Q: The target is a bacterial DUF503 domain-containing protein: MSQYFMFFVVTKLTFERQTTPHEGRELAALVEKLRARFKISVEIADEFHKGGEAGVVVAAVHTSEMKLSSLIDSISDACEDSGFGRIHSENTILEDFEAFQDEHED

The starting minibinder is: EERVAELRLGDVVLRGTTDGPPQVTLTYRDRRGRTRTLIRRYSPRRARNFIESMREEPADFEAFLRFIADNPAEAHRALRRFARYYARRRARRR

Structure prediction before any mutation:
Amino acid sequence: MSQYFMFFVVTKLTFERQTTPHEGRELAALVEKLRARFKISVEIADEFHKGGEAGVVVAAVHTSEMKLSSLIDSISDACEDSGFGRIHSENTILEDFEAFQDEHED
Amino acid sequence: EERVAELRLGDVVLRGTTDGPPQVTLTYRDRRGRTRTLIRRYSPRRARNFIESMREEPADFEAFLRFIADNPAEAHRALRRFARYYARRRARRR
Repeated sequence: MSQYFMFFVVTKLTFERQTTPHEGRELAALVEKLRARFKISVEIADEFHKGGEAGVVVAAVHTSEMKLSSLIDSISDACEDSGFGRIHSENTILEDFEAFQDEHED
Repeated sequence: EERVAELRLGDVVLRGTTDGPPQVTLTYRDRRGRTRTLIRRYSPRRARNFIESMREEPADFEAFLRFIADNPAEAHRALRRFARYYARRRARRR
């Protein structure tokens, strides 16, 4: 079997919570907690810096689609268990490299 | 010429668009009741194939929505296989 088994995921989580002066510090603390716990790429979502909803963007790669899916579930659980806020939206791109090759075969 | 198509079963929404950007999205509720949206990007041609298939295979698309509603933990894998199949399928023009 010579198929590629490499997946990547990018997910953006936004939170519903009251705006406070402490929100930036609390969000930064959440990001550091996620980095430490999951050993992943995490950043504060750009719209927060523009005065929008608090959010984080997460990225990871793995050879197992199921492990990436489980990872996203665990990250979402950790965000809610942190008490920072209720997840308002969760938008995920999870793709394999065959998806990019599909464009080439047209 | 359809640019957007959508099917819904309760909280499960399957949507295709051919522009801005061309993609397939699936919105559903996970095991803890959180709303999730999965996104698969395609060329305009493949997004169109998916949209046309939605009209041509109503039983298959309805069954897919029911499967997601009943099996949210499988949503990533199920969408990848389902969307890939119909995005690559050539719709008959006659």

All structures and binding outcomes here are predictions, untested by experiment.

What does R34E+R45Y do to the binder?

A: Computed binding goes down sharply. In the starting design, R34 on strand 4 lies against target S76, E80 and I87 and forms salt bridges with D77 and E80, while binder R45 on helix 1 pairs with target D106. The variant cannot be placed reliably. A glutamate facing acidic residues plausibly repels them, though losing R45 may also matter.

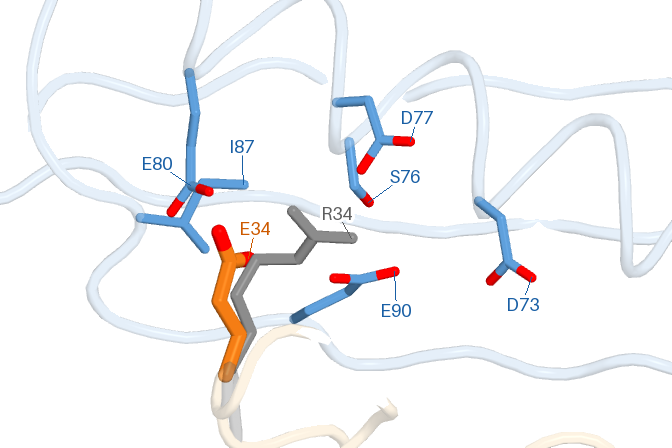
R34E is overlaid on the starting pose near target D77 and E80, with the old side chain gray, the new one orange and target residues blue. Each close-up shows one of several predicted models, with close polar atoms joined by dashes; only those that persist from model to model count as bonds in the text.

Q: What about R34S+T37V?

A: Predicted binding is greatly reduced, with no dependable pose. Serine cannot supply R34's salt bridges. Binder T37 makes backbone hydrogen bonds with target E90 and T92, which valine could in principle keep, so the missing arginine is the likelier cause.

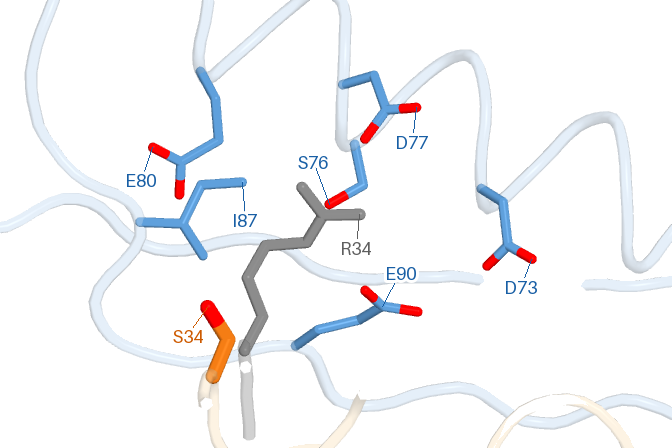
R34S is shown with target S76, D77, E80 and I87.

Q: And R34E+T37V+R40E+H76L?

A: This is predicted to impair binding severely, and no convincing complex emerges. Besides reversing the charge at 34, it puts an acid where binder R40 pairs with target E95. It also replaces H76 on helix 3, which rests against target S69, T92 and L94. The individual effects cannot be separated.

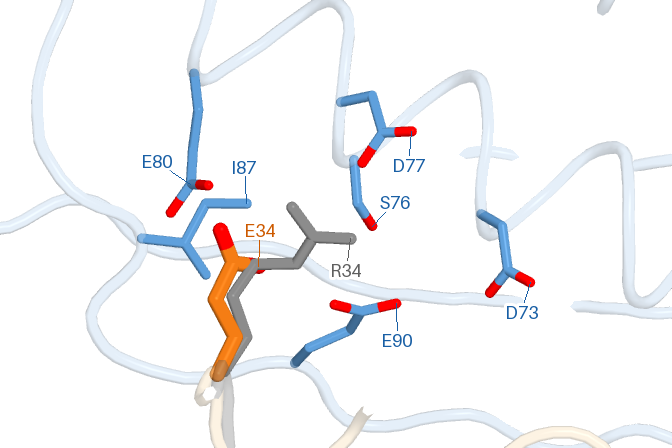
R34E is overlaid on the starting pose beside target D77, E80 and I87.

Q: How does R31K+R84K fare?

A: Predicted binding is essentially unchanged, so the starting design remains the current lead. Binder K84 keeps the salt bridge to target E98, while K31 loses the one to D77. Binder S43 and R45 also lose their bonds to target D106, suggesting these lost links are dispensable.

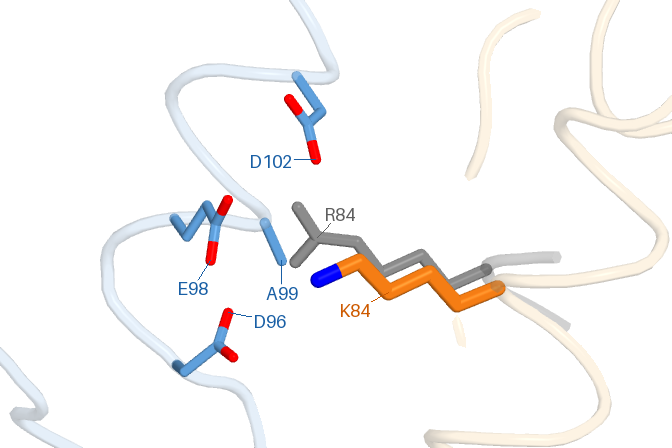
R84K appears with target D96, E98 and D102.

Q: What happens with R36K+R41P?

A: Predicted affinity rises, making this the current lead. On strand 4, K36 retains the salt bridges to target D73 and E90 but gives up a hydrogen bond to S76. Binder R41 only grazes target I93 and E95, whereas proline settles against I93. That nonpolar fit may explain the gain, though neither mutation is tried alone.

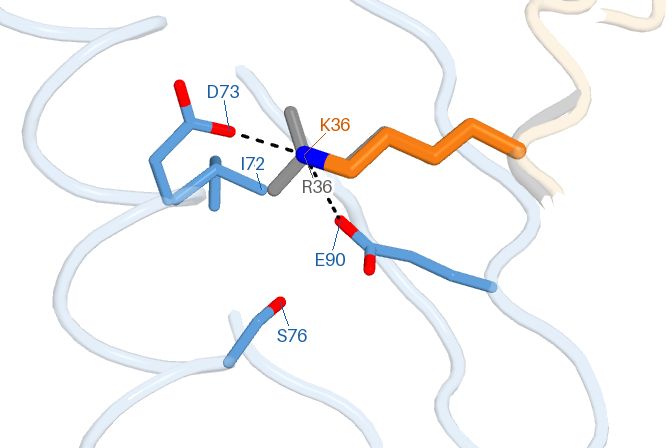
R36K is shown among target D73, S76 and E90.

Q: What does adding Y42K+P72E do?

A: Computed binding goes up, and both mutations join the current lead. Binder Y42 has no lasting contact, but lysine reaches from this loop to form a salt bridge with target E103. Nearby, binder R40 and P41 gain packing against target E95 and F100, respectively. Position 72 stays off the interface, so the new charge pair is the likelier contributor.

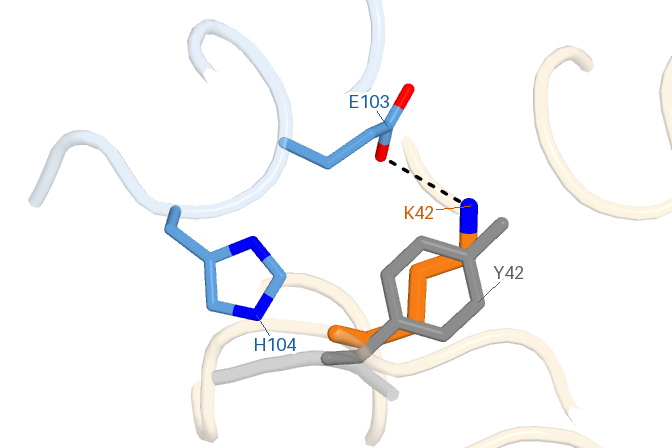
Y42K is shown beside target E103 and H104.

Q: How about K36R+T37Y+R80F+R84T?

A: Predicted affinity falls steeply, leaving no trustworthy pose. In the current lead, R80 on helix 3 touches target F7 and pairs with E65, while binder R84 only brushes the target. Phenylalanine cannot make that salt bridge, a plausible cost, but the bulky tyrosine at 37 and the other changes may share the blame.

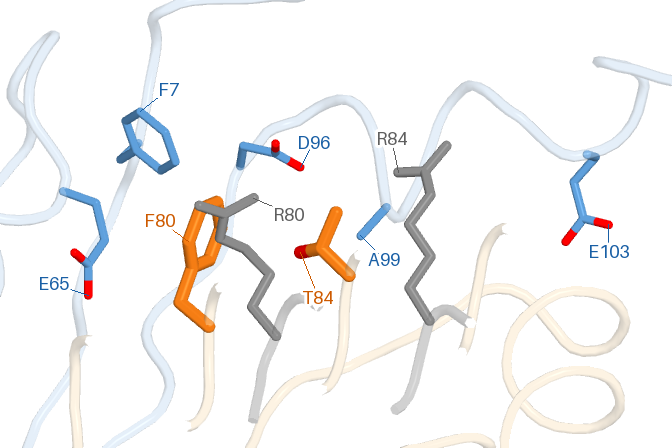
R80F+R84T is shown with target F7, E65, D96, A99 and E103.

Q: What comes of D70E+A83V?

A: Computed binding holds level, and the current lead stays. These positions, on helices 2 and 3, make no stable target contact before or after. Binder R46 gains contact with target E103, without evident benefit.

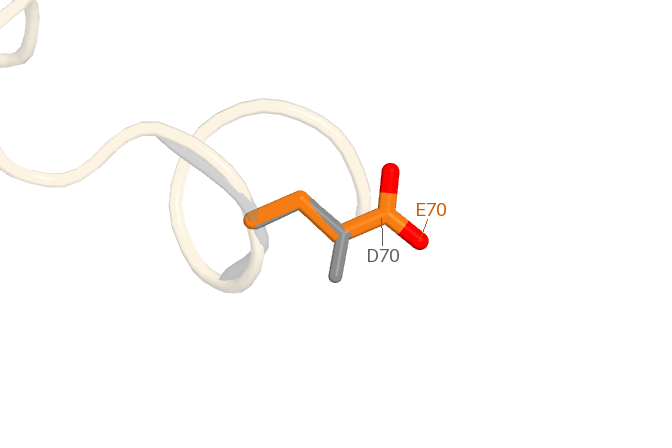
D70E is shown with no target residue close enough to draw.

Q: And T18V+A59G?

A: Predicted affinity stays about the same, so neither is kept. Loop position 18 and helix position 59 remain off the interface. Binder R80 loses its contact with target F7, apparently at little cost.

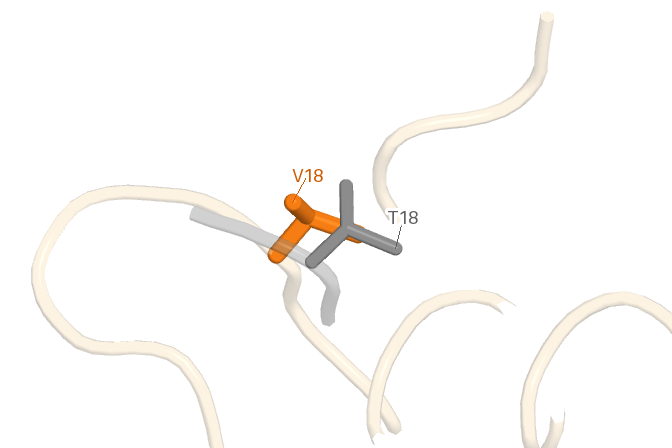
T18V appears with no target residue in drawing range.

Q: What is the effect of T37R+R88E?

A: Predicted binding is about unchanged, and the current lead stands. Binder R37 keeps the backbone bonds to target E90 and T92 and leans on N91, as strand pairing need not depend on a particular side chain. Binder E88 replaces a salt bridge to target E103 with a like-charge encounter. New hydrogen bonds from binder P41 and R46 to target H104 and E103 may compensate.

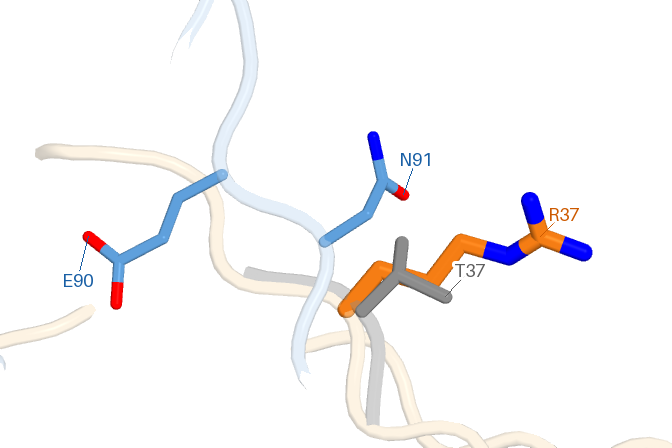
T37R is shown next to target E90 and N91.

Q: What about R32L+R84L?

A: This pair is expected to hurt binding badly. Binder loop residue R32 forms a salt bridge with target D77, which leucine merely skims. Position 84 has only glancing contact either way, and binder R80 slips off target F7. The lost charge at 32 seems the main cost.

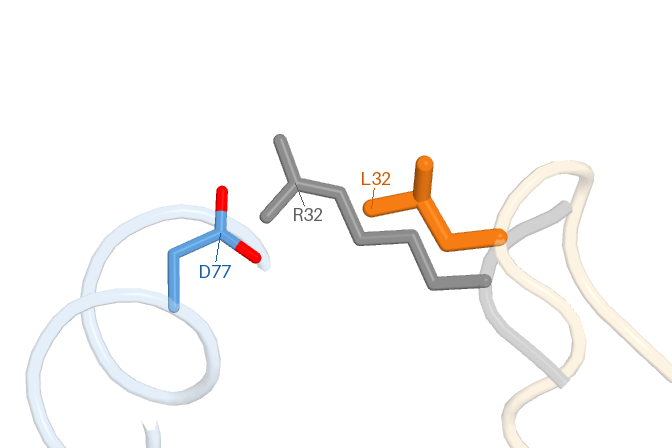
R32L is shown with target D77.

Q: How does P41S+R46N turn out?

A: Computed binding hardly moves, so the current lead is retained. Serine loses proline's packing against target I93 and F100, while binder N46 and the backbone of S43 gain hydrogen bonds to target E103. These changes may offset each other.

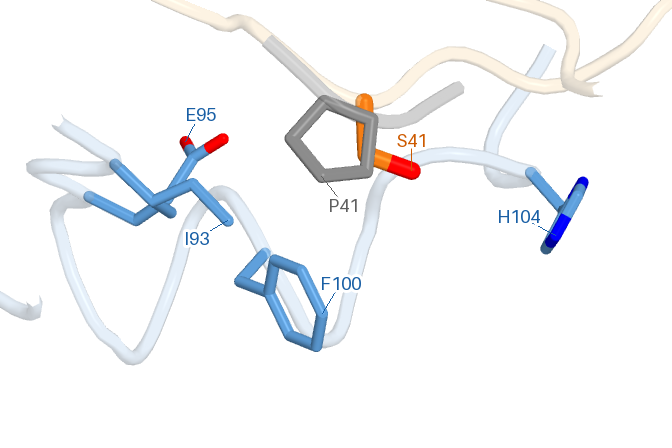
P41S appears with target I93, E95 and F100.

Q: What does E57D+L79H+A83V+R90P do?

A: Predicted binding is improved, and this becomes the current lead. Positions 57 and 90 lie in loops, and 79 and 83 in helix 3. None holds a target contact before or after, so the contacts do not explain the gain.

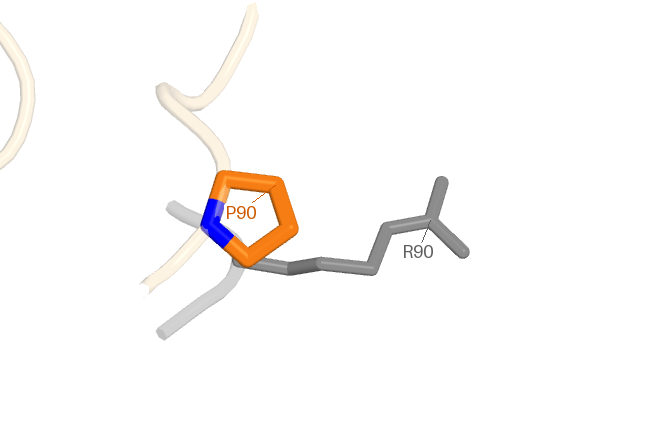
R90P is shown with no target residue near enough to include.

Q: And R32M+T35E?

A: Computed binding goes down sharply, and the binder's placement becomes uncertain. Methionine cannot keep R32's salt bridge to target D77. Binder T35 pairs through its backbone with target E90, so glutamate there would also bring negative charge toward an acidic surface. Either mutation could be responsible.

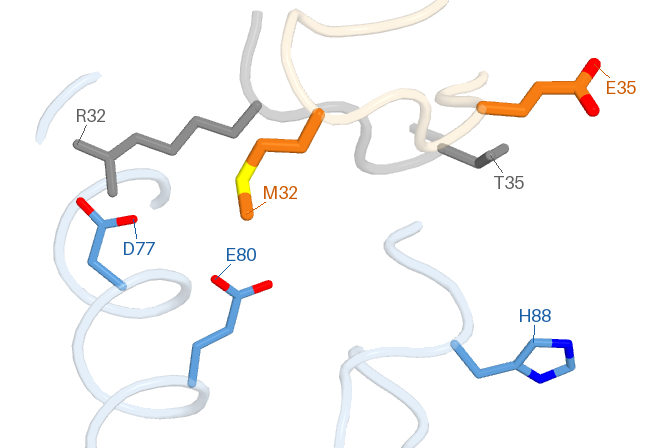
R32M+T35E is shown with target D77, E80 and H88.

Q: What happens with R34S+I39T+R77Y+R88W?

A: Predicted affinity falls a long way. Binder S34 still touches target I87 and hydrogen bonds to its backbone, but the salt bridges to D77 and E80 vanish. Binder W88 contacts target D102 without arginine's charge pairing. Binder T39 and Y77 preserve their predecessors' contacts, which points toward the lost salt bridges.

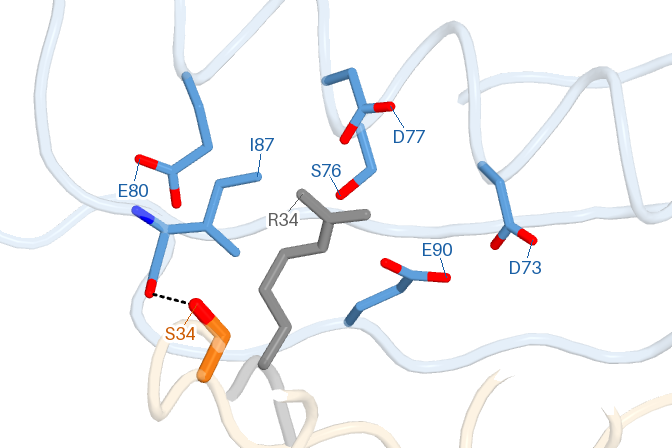
R34S appears among target D77, E80 and I87.

Q: How does T27I+I39D fare?

A: It is predicted to impair binding greatly. Binder D39 keeps the backbone bond to target T92 but loses isoleucine's packing against I93. The binder shifts, bringing its L38 against target T92 while separating its T35 from target E90 and its K42 from target E103. Position 27 makes no lasting contact, so a charge beside nonpolar I93 is the likelier problem.

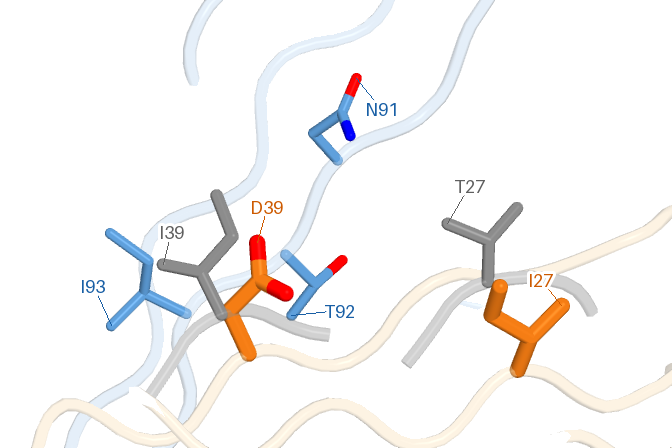
T27I+I39D is shown with target N91, T92 and I93.

Q: Which design is best overall?

A: The one carrying R36K+R41P+Y42K+E57D+P72E+L79H+A83V+R90P, whose predicted binding is greatly improved over the start: EERVAELRLGDVVLRGTTDGPPQVTLTYRDRRGRTKTLIRPKSPRRARNFIESMREDPADFEAFLRFIADNEAEAHRAHRRFVRYYARRPARRR

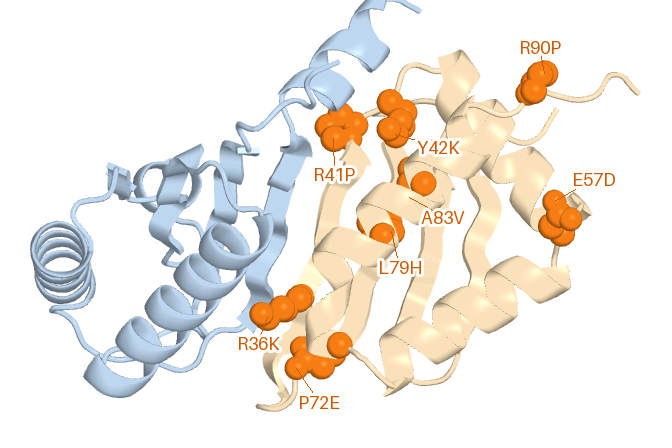
The whole final complex shows the target in pale blue and the binder in pale orange, with side chains changed from the start as orange spheres.

Q: What does this target want from a binder?

A: The predictions favor a paired strand surrounded by positive side chains. The backbones of binder positions 35, 37 and 39 bond along target E90 and T92, with nonpolar I39 and P41 against target I93, although the proline appears replaceable.

They most consistently favor arginine at binder 32 and 34, facing the target's D77 and E80 patch. Every variant replacing either has far lower computed binding, though each carries other mutations too. Binder K36, R40 and K42 extend the charge matching to target D73 and E90, E95, and E103, respectively. On helix 3, H76 covers target S69, T92 and L94, while binder R80, R84 and R88 meet the target's acidic E65, D96, E98 and D102.

Binder positions 31, 37, 84 and 88 tolerate some changes. The predictions argue against removing the charge at 32 or 34, and against acids along the pairing strand, particularly at 34 and 39.